The binder covers a surface formed by the target's N-terminal segment, a little of its β-sheet and the exposed face of a helix, with a further helical stretch at the edge. The target is a bacterial N-acetyltransferase, possibly a single domain of it, and the binder is a 116-residue nanobody. Every structure and binding effect described here is predicted by computation, not measured.

Target sequence: MSEHVLKHNQKENKYEFHIDGHIAYITYDNQDGVLHLTHTIVPDALAGKGLAKKLTIAVMNEIELQGLKVQPQCSYIVAFMEKNPEYQHLQG

Starting binder: QLQLVESGGGLVQAGGSLRLSCTASGSVRGMGWFRQGPGKEREFVAYINIQYGILYYADSVKGRFTISRDNAKNTLYLQMNSLKSEDTAVYYCAARQAGGARTLVWGKGTRVTVSS

The predicted pose of the binder on its target:
């Protein structure tokens, strides 16, 4: 099972996985250290690999590592936070 | 009580390499490195989420540093290549305990000095 490196595209406000020439990503707006997570996009070419979950976990860990907070706005991430209480302390 | 012991810091010429090690005294679900340069805030360097196999690198070290782990020894490594003067810092190991609080536990740090 290959490892995934989380790429932070600061210019476009995206967190990305680059896999086989395709990009799965989460977009955000940064409001004074609270990242409003607006969209979760997994291309059809990468479907069925659990990447939305892995990407969300990667982004939550990144936010924690950076000392930031999150506001989920994307419906996938709202549902994720409800199902995964261990990340709820990150809500700002 | 989780303890983290770093080693491998030292003085190195620009363009050179160093390998840092960090051994954890107990089970962890993630481990990584932060650094604090002179007059700067502590900043993220690299991290591994052990449960999901996710690797994280700061943009400033991507392509030059490689994080890896020896599961049998519960030891994290940071291979630092193509070192630059701006890599000069105290490097801190950090870890998240398995089953514990979500806060990071910190090592005491190991000093890396890159001279030109």
């Amino acid at each position: 099972m290959s490892e995934h490196v989380l790429k932070h595209n600061q210019k476009e406000n995206k967190y990305e996985f680059h896999i086989d020439g395709h990009i799965a990503y989460i977009t955000y707006d940064n409001q004074d250290g609270v990242l409003h997570l607006t969209h979760t996009i997994v291309p059809d070419a990468l479907a069925g690999k659990g990447l939305a979950k892995k990407l969300t976990i990667a982004v939550m860990n990144e936010i924690e590592l950076q000392g930031l907070k999150v506001q989920p706005q994307c419906s996938y991430i709202v549902a994720f936070m409800e199902k995964n209480p261990e990340y709820q302390h990150l809500q700002g | 009580q989780l303890q983290l012991v770093e080693s491998g810091g030292g003085l190195v010429q620009a363009g050179g390499s160093l390998r840092l090690s960090c051994t954890a005294s107990g089970s962890v679900r993630g481990m990584g490195w932060f650094r604090q340069g002179p007059g700067k805030e502590r900043e993220f360097v690299a991290y591994i989420n052990i449960q999901y196999g996710i690797l994280y690198y700061a943009d400033s070290v991507k392509g030059r540093f490689t994080i890896s782990r020896d599961n049998a020894k519960n030891t994290l490594y940071l291979q630092m290549n193509s070192l630059k003067s701006e890599d000069t810092a105290v490097y801190y190991c950090a870890a998240r305990q398995a089953g514990g609080a979500r806060t990071l536990v910190w090592g005491k740090g190991t000093r890396v000095t890159v001279s030109s």

Numbering is sequential along each chain and follows no antibody scheme. All mutations are in the binder, and each variant is built on, and compared with, the best design so far.

## Variant 1: Y47V

According to the prediction, Y47V makes the binder worse at holding the target. The mutation replaces a broad aromatic ring just ahead of the CDR2 loop with a short, branched side chain. Neither this variant nor the starting design can be placed reliably on the target, so lost packing surface is only a possible explanation. Tyr47 stays.

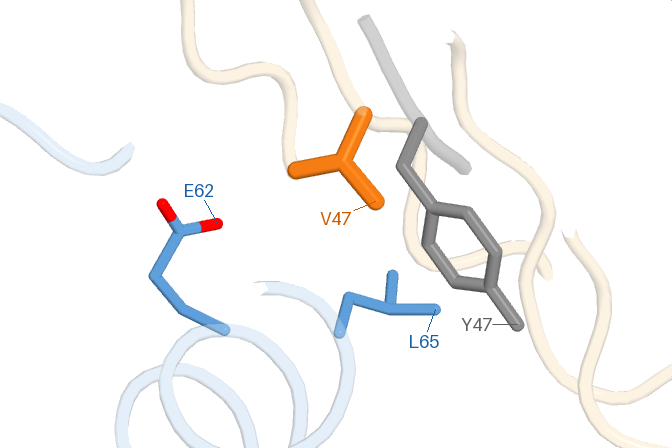
Y47V near target Glu62 and Leu65, with the old side chain in gray, the new one in orange and target residues in blue. Throughout, dashed lines are the polar contacts of just the one model drawn; the text goes by what most predictions agree on, which may be fewer bonds.

## Variant 2: Y47G and R102F

Predicted binding strength with Y47G and R102F seems lower than for the starting design. Glycine removes the side chain at position 47, while phenylalanine replaces a positive charge in CDR3 with a nonpolar ring. The binder's placement remains uncertain, the two effects cannot be separated, and neither mutation is kept.

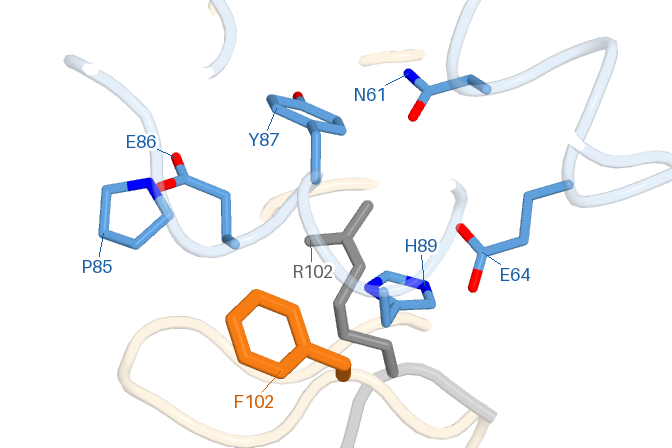
R102F with target residues including Asn61, Glu64, Glu86 and Tyr87.

## Variant 3: Q51E

As for Q51E, the modelled binder ends up binding better, and now takes a well-defined position on the target. The mutation turns a CDR2 amide into a similarly sized acid. Glu51 has no consistent partner on the target, so direct contacts do not explain the gain. This becomes the best design so far.

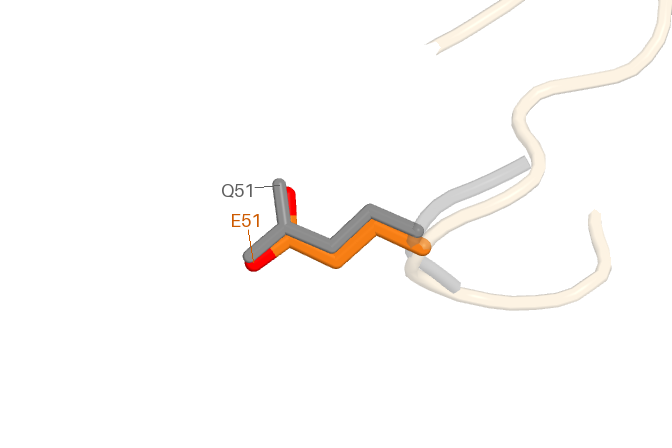
Q51E, with no target residue close enough to draw.

## Variant 4: R29K and R102L

With R29K and R102L, the computed interaction loses strength against the best design so far. Arg29, in CDR1, forms a salt bridge with target Glu86 that lysine does not maintain. Arg102 hydrogen-bonds to target Asn61, forms salt bridges with Glu64 and Glu86, and lies against Glu86 and Tyr87. Leucine merely rests against target Glu86 and His89. A new hydrogen bond from binder Asn49 to target Asn61 apparently cannot offset the lost charge pairing, and both arginines stay.

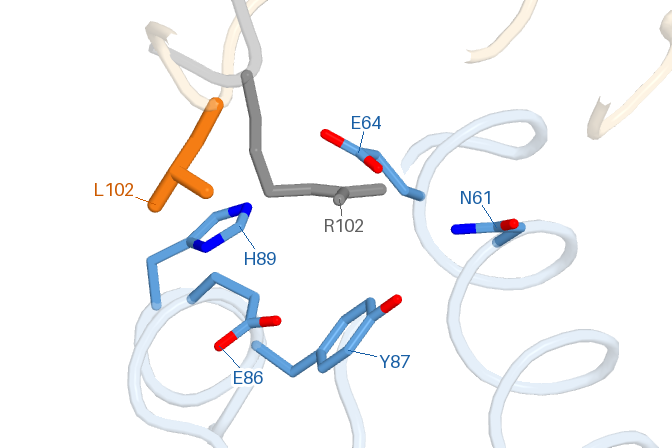
R102L with target Asn61, Glu64, Glu86, Tyr87 and His89.

## Variant 5: G53P and R102K

Assuming the binder acquires G53P and R102K, the complex is expected to be far less stable. The backbone of Gly53, in CDR2, hydrogen-bonds to that of target His4, an arrangement that rigid proline could distort. Lysine keeps the charge of Arg102 but lacks its broad hydrogen-bonding group. Either could explain why the binder no longer docks reliably, and both are dropped.

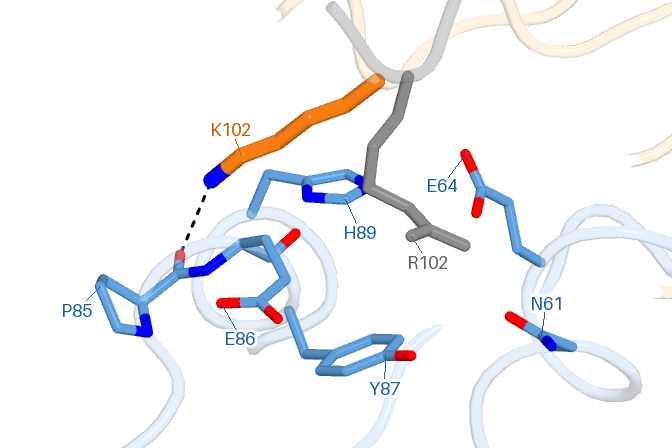
R102K with target residues including Asn61, Glu64 and Glu86.

## Variant 6: T103E

The takeaway for T103E is that predicted binding holds steady. Neither side chain at this CDR3 position engages the target consistently. Neighboring Arg102 gives up its hydrogen bond to target Asn61 and its salt bridge with Glu86, but gains contact with the Glu86 backbone and His89, while binder Asn49 bonds to Asn61. These exchanges may roughly cancel. Thr103 stays.

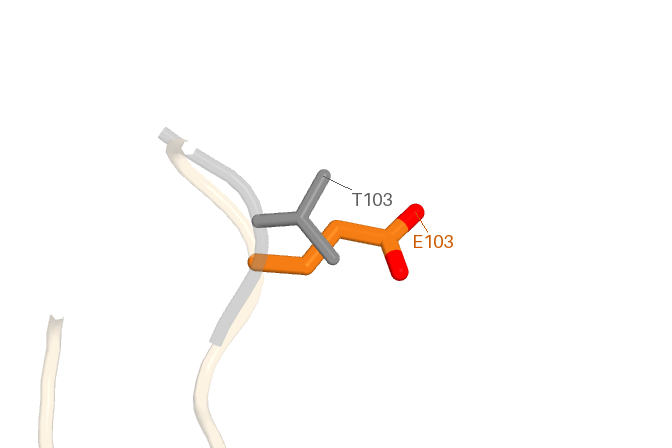
T103E, with no target residue within drawing range.

## Variant 7: Q97R

According to the prediction, Q97R leaves the binder worse at holding the target. Gln97, in CDR3, makes no lasting contact, yet with the longer, positively charged arginine the binder's placement becomes uncertain. The contacts offer no reason for this, and the Q51E design remains the best so far.

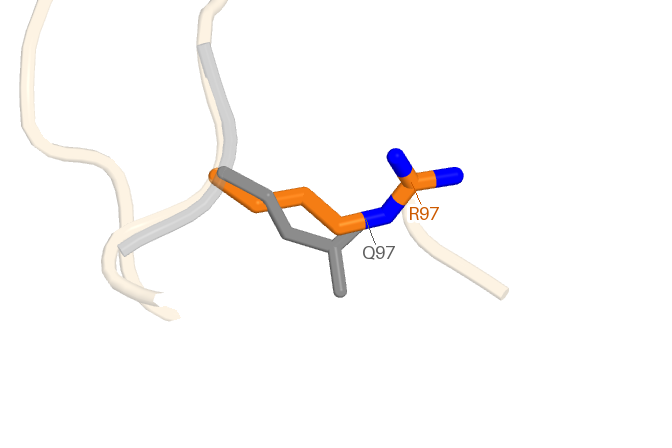
Q97R, with no target residue near enough to show.

## Variant 8: R102E

Predicted binding strength for R102E is far lower than for the best design so far. The mutation puts a negative charge where arginine pairs with target Glu64 and Glu86, and the binder loses its defined position. Repulsion in place of salt bridges is the likely cause. As a lone mutation, it shows that position 102 matters in its own right. Arg102 stays.

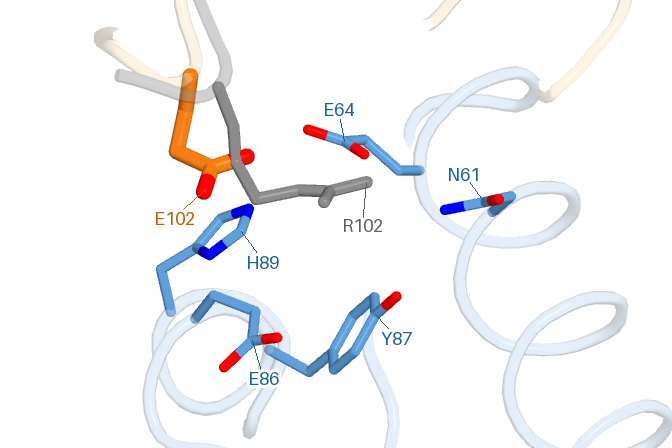
R102E with target Asn61, Glu64, Glu86, Tyr87 and His89.

## Variant 9: G53I

As for G53I, the binder ends up binding worse in the prediction. Isoleucine preserves the backbone hydrogen bond with target His4 and adds packing against Met1 and Glu3, so the contacts do not account for the loss. Its β-branched side chain may strain a loop shape that glycine adopts easily. Gly53 stays.

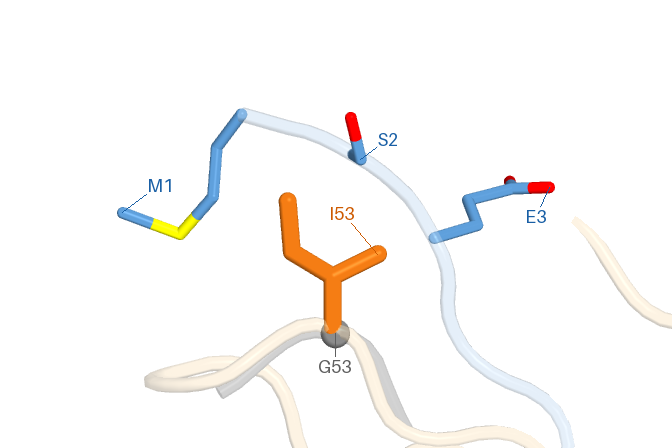
G53I beside target Met1, Ser2 and Glu3.

## Variant 10: Y56W

The modelled interaction of the Y56W variant loses a great deal of strength. Tyr56, on the strand leaving CDR2, nestles among target Leu6, Ala58, Asn61, Glu62 and Leu65, hydrogen-bonding to Asn61 and the Ala58 backbone. Tryptophan is bulkier and lacks the hydroxyl, so it probably fits neither the space nor its polar groups. No dependable binding arrangement emerges, and Tyr56 stays.

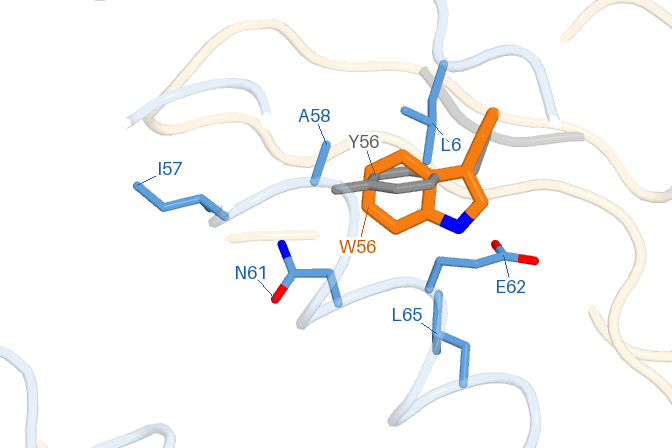
Y56W among target Leu6, Ile57, Ala58, Asn61, Glu62 and Leu65.

## Variant 11: N49D and Q97R

If the binder acquires N49D and Q97R, the complex is predicted to be far more stable. Asn49, in CDR2, only grazes target Ile57 and Asn61, whereas aspartate, a good acceptor, hydrogen-bonds to Asn61. Binder Asp59 also gains a hydrogen bond to target His8, while Arg97 finds no regular partner. Since Q97R alone is unfavorable, N49D appears to drive the gain, although it is not tested without Arg97. Both mutations join Q51E in the best design so far.

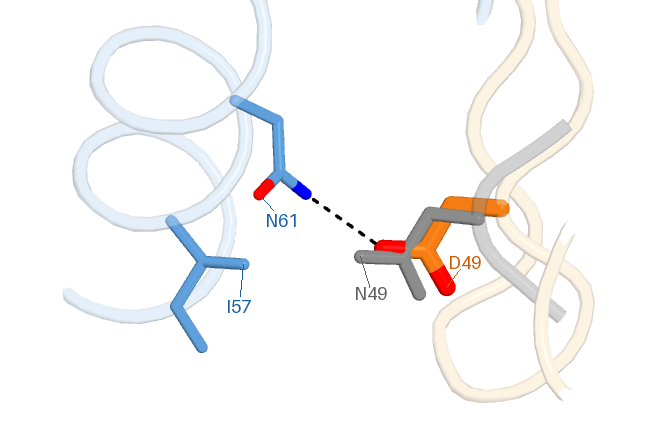
N49D beside target Ile57 and Asn61.

## Variant 12: T103E

For T103E on this new background, the takeaway is that computed binding holds steady. Neither threonine nor glutamate keeps in contact with the target, which suggests that the added charge has little to attract or repel there. The mutation is not kept.

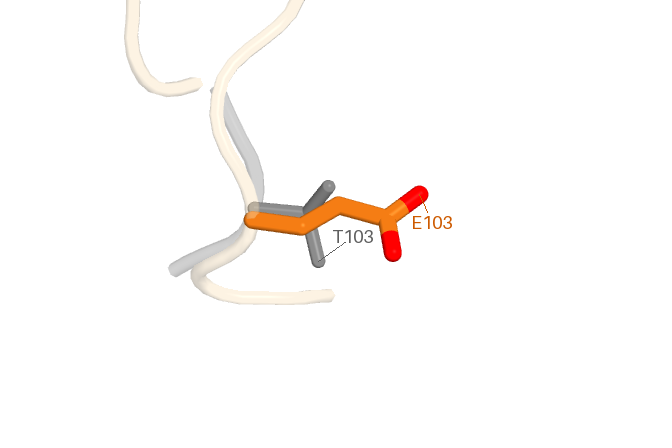
T103E, with no target residue close enough to appear.

## Variant 13: D49T and R102K

According to the prediction, D49T with R102K makes the binder far worse at holding the target. Both original residues hydrogen-bond to target Asn61, and Arg102 also spans Glu64 and Glu86. Threonine and lysine may be unable to reproduce this network, but the variant's placement is unreliable and neither mutation can be singled out. Both are dropped.

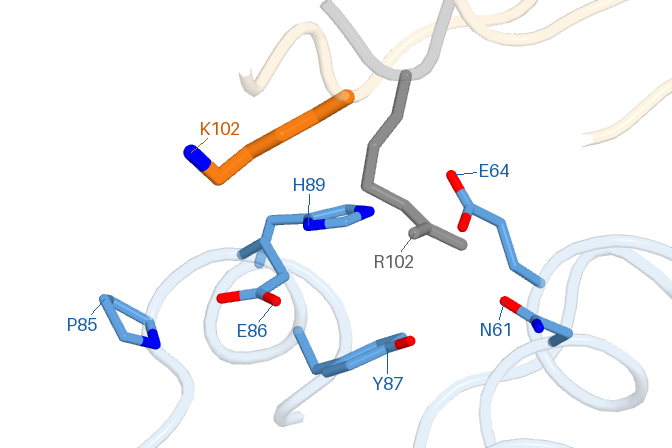
R102K near target residues including Asn61, Glu64, Glu86 and Tyr87.

## Variant 14: R29S

Predicted binding strength for R29S seems level with the best design so far. In that design Arg29 has no persistent hold on the target, and neither does the small, neutral serine. Binder Lys62 loses its hydrogen bond to the target His8 backbone, and binder Arg102 its salt bridge with target Glu86, apparently at little cost. Arg29 stays.

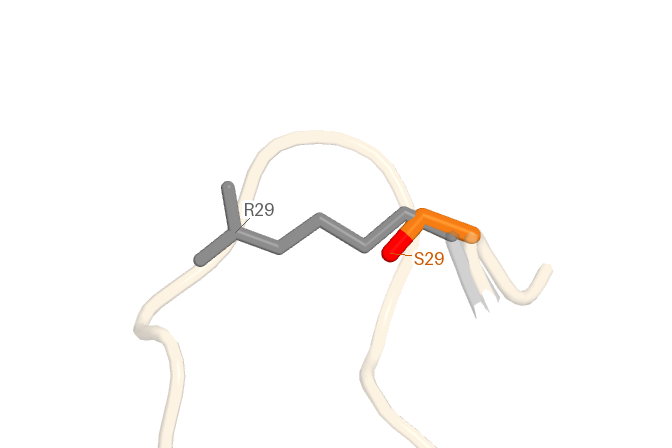
R29S, with no target residue within drawing range.

## Variant 15: G53H

As for G53H, the modelled binder ends up binding about as well as before. Like isoleucine, histidine retains the backbone bond to target His4 and leans against Met1 and Glu3. Its lack of β-branching may suit the loop better, though the two are tested on different backgrounds. The extra packing brings no evident benefit, and Gly53 stays.

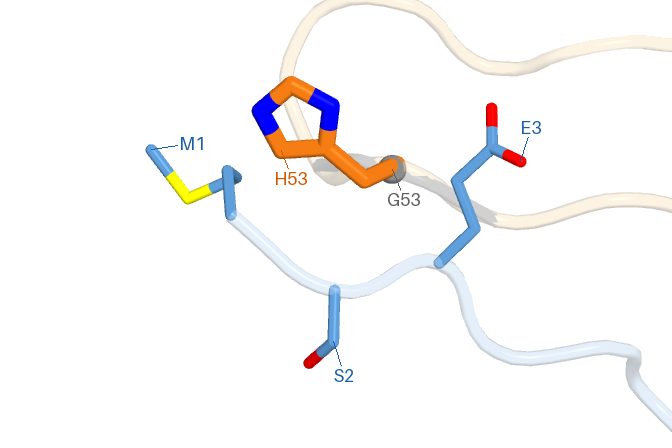
G53H beside target Met1, Ser2 and Glu3.

## Variant 16: R29K and R97E

With R29K and R97E, the predicted interaction keeps about the same strength. Neither position holds onto the target before or after, although binder Arg102 loses its salt bridge with target Glu86. Tolerance of the charge reversal suggests that position 97 need not be positive. Neither mutation is carried forward.

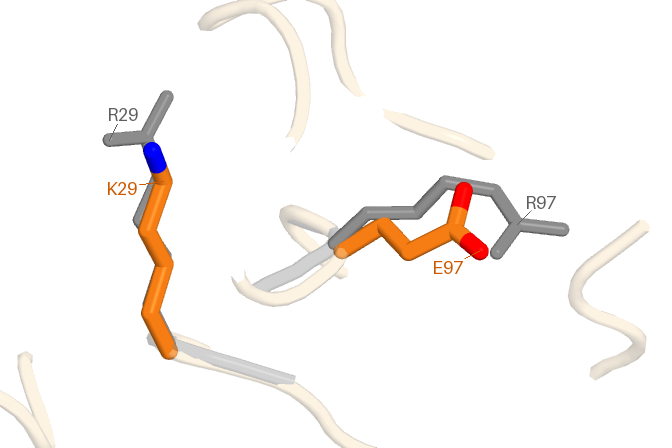
R29K and R97E, with no target residue near enough to show.

## Variant 17: L55W

Assuming the binder acquires L55W, the complex is expected to be about as stable as before. At the end of CDR2, both leucine and tryptophan lie against target Glu3 and Val5 and form backbone hydrogen bonds with His4 and Leu6. This strand-like pairing uses main-chain atoms, which may explain why a larger side chain changes little. Leu55 stays.

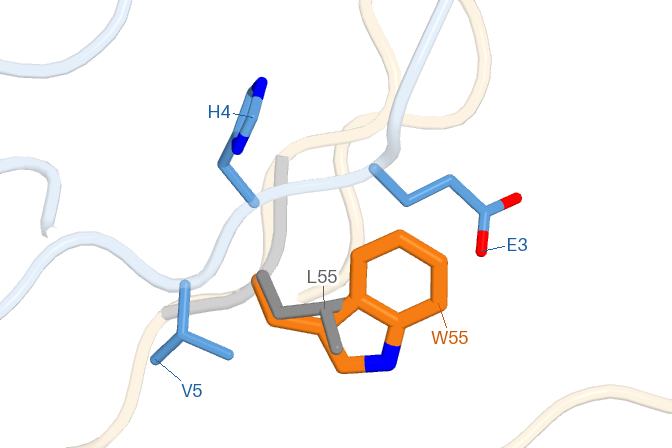
L55W alongside target Glu3, His4 and Val5.

## Variant 18: A101G

The takeaway for A101G is that predicted binding improves. Neither residue makes a lasting contact itself, but the CDR3 contacts around it change. Binder Arg96 gains a hydrogen bond to target Asn61 as binder Asp49 loses its own. Binder Arg102 now also presses against target Glu64 and hydrogen-bonds to Tyr87. Glycine's backbone freedom plausibly lets the arginines settle more favorably. This becomes the best design so far.

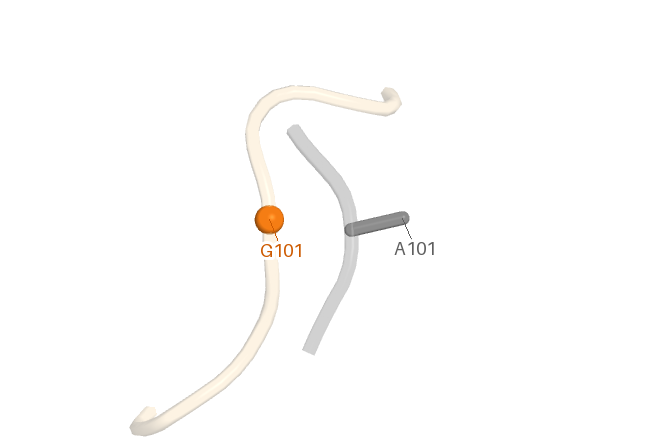
A101G, with no target residue close enough to draw.

## Variant 19: G53Y and R96T

According to the prediction, G53Y with R96T makes the binder far worse at holding the target. Tyr53 keeps the backbone bond to target His4 and adds contact with Met1 and Glu3. Thr96 loses the arginine's hydrogen bond to target Asn61 and salt bridge with Glu64. Binder Asp49 regains its bond to Asn61, but Arg102 loses its hydrogen bond to target Tyr87. The lost contacts point toward R96T, though no variant isolates it. Neither mutation is kept.

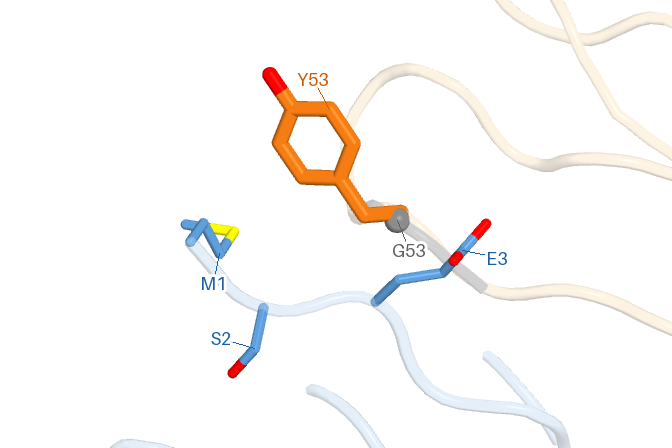
G53Y beside target Met1, Ser2 and Glu3.

## The resulting design

The best design overall is variant 18, which carries N49D, Q51E, Q97R and A101G. It is predicted to bind far better than the starting design, with a confidently modelled interface.

Final binder: QLQLVESGGGLVQAGGSLRLSCTASGSVRGMGWFRQGPGKEREFVAYIDIEYGILYYADSVKGRFTISRDNAKNTLYLQMNSLKSEDTAVYYCAARRAGGGRTLVWGKGTRVTVSS

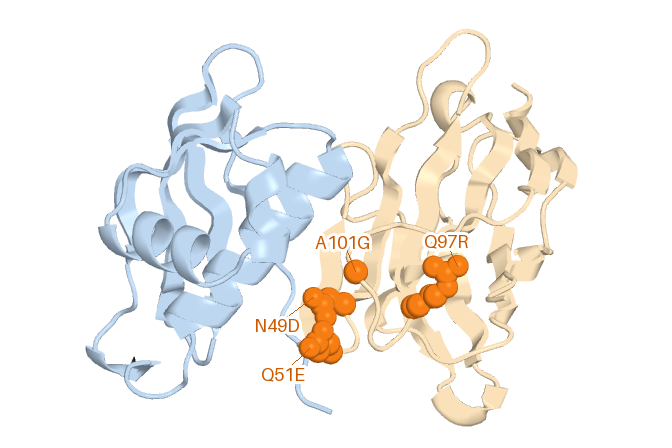
The whole final complex, with the target in pale blue, the binder in pale orange and the side chains that differ from the start as orange spheres.

## What this target wants

The predictions favor arginines at binder positions 96 and 102, where long, positive side chains can hydrogen-bond to target Asn61 while pairing with Glu64. Arg102 also reaches target Glu86 and Tyr87, and every variant that replaces it fares worse. Binder Arg29 pairs with target Glu86 in the final model but appears less important.

They also favor tyrosine at binder position 56, fitted between target Leu6 and the helix. Around it, binder Phe34, Phe44 and Tyr47 cover target Leu65, binder Tyr52 meets target Ile57, and binder Ile54 lies against target Phe17, Lys54 and Ala58. Along the target's N-terminal segment, binder positions 53 and 55 supply backbone pairing, with no gain from the larger side chains tried, and binder Asp59 and Lys62 add hydrogen bonds to target His8.

Supporting positions matter too: the predictions favor Asp49, Glu51 and Gly101 in the binder, although none keeps a direct contact in the final model. They argue against an acid at 102, tryptophan at 56, valine at 47 and isoleucine at 53. From paired mutations only, they also caution against proline at 53, threonine at 96 and even lysine at 102.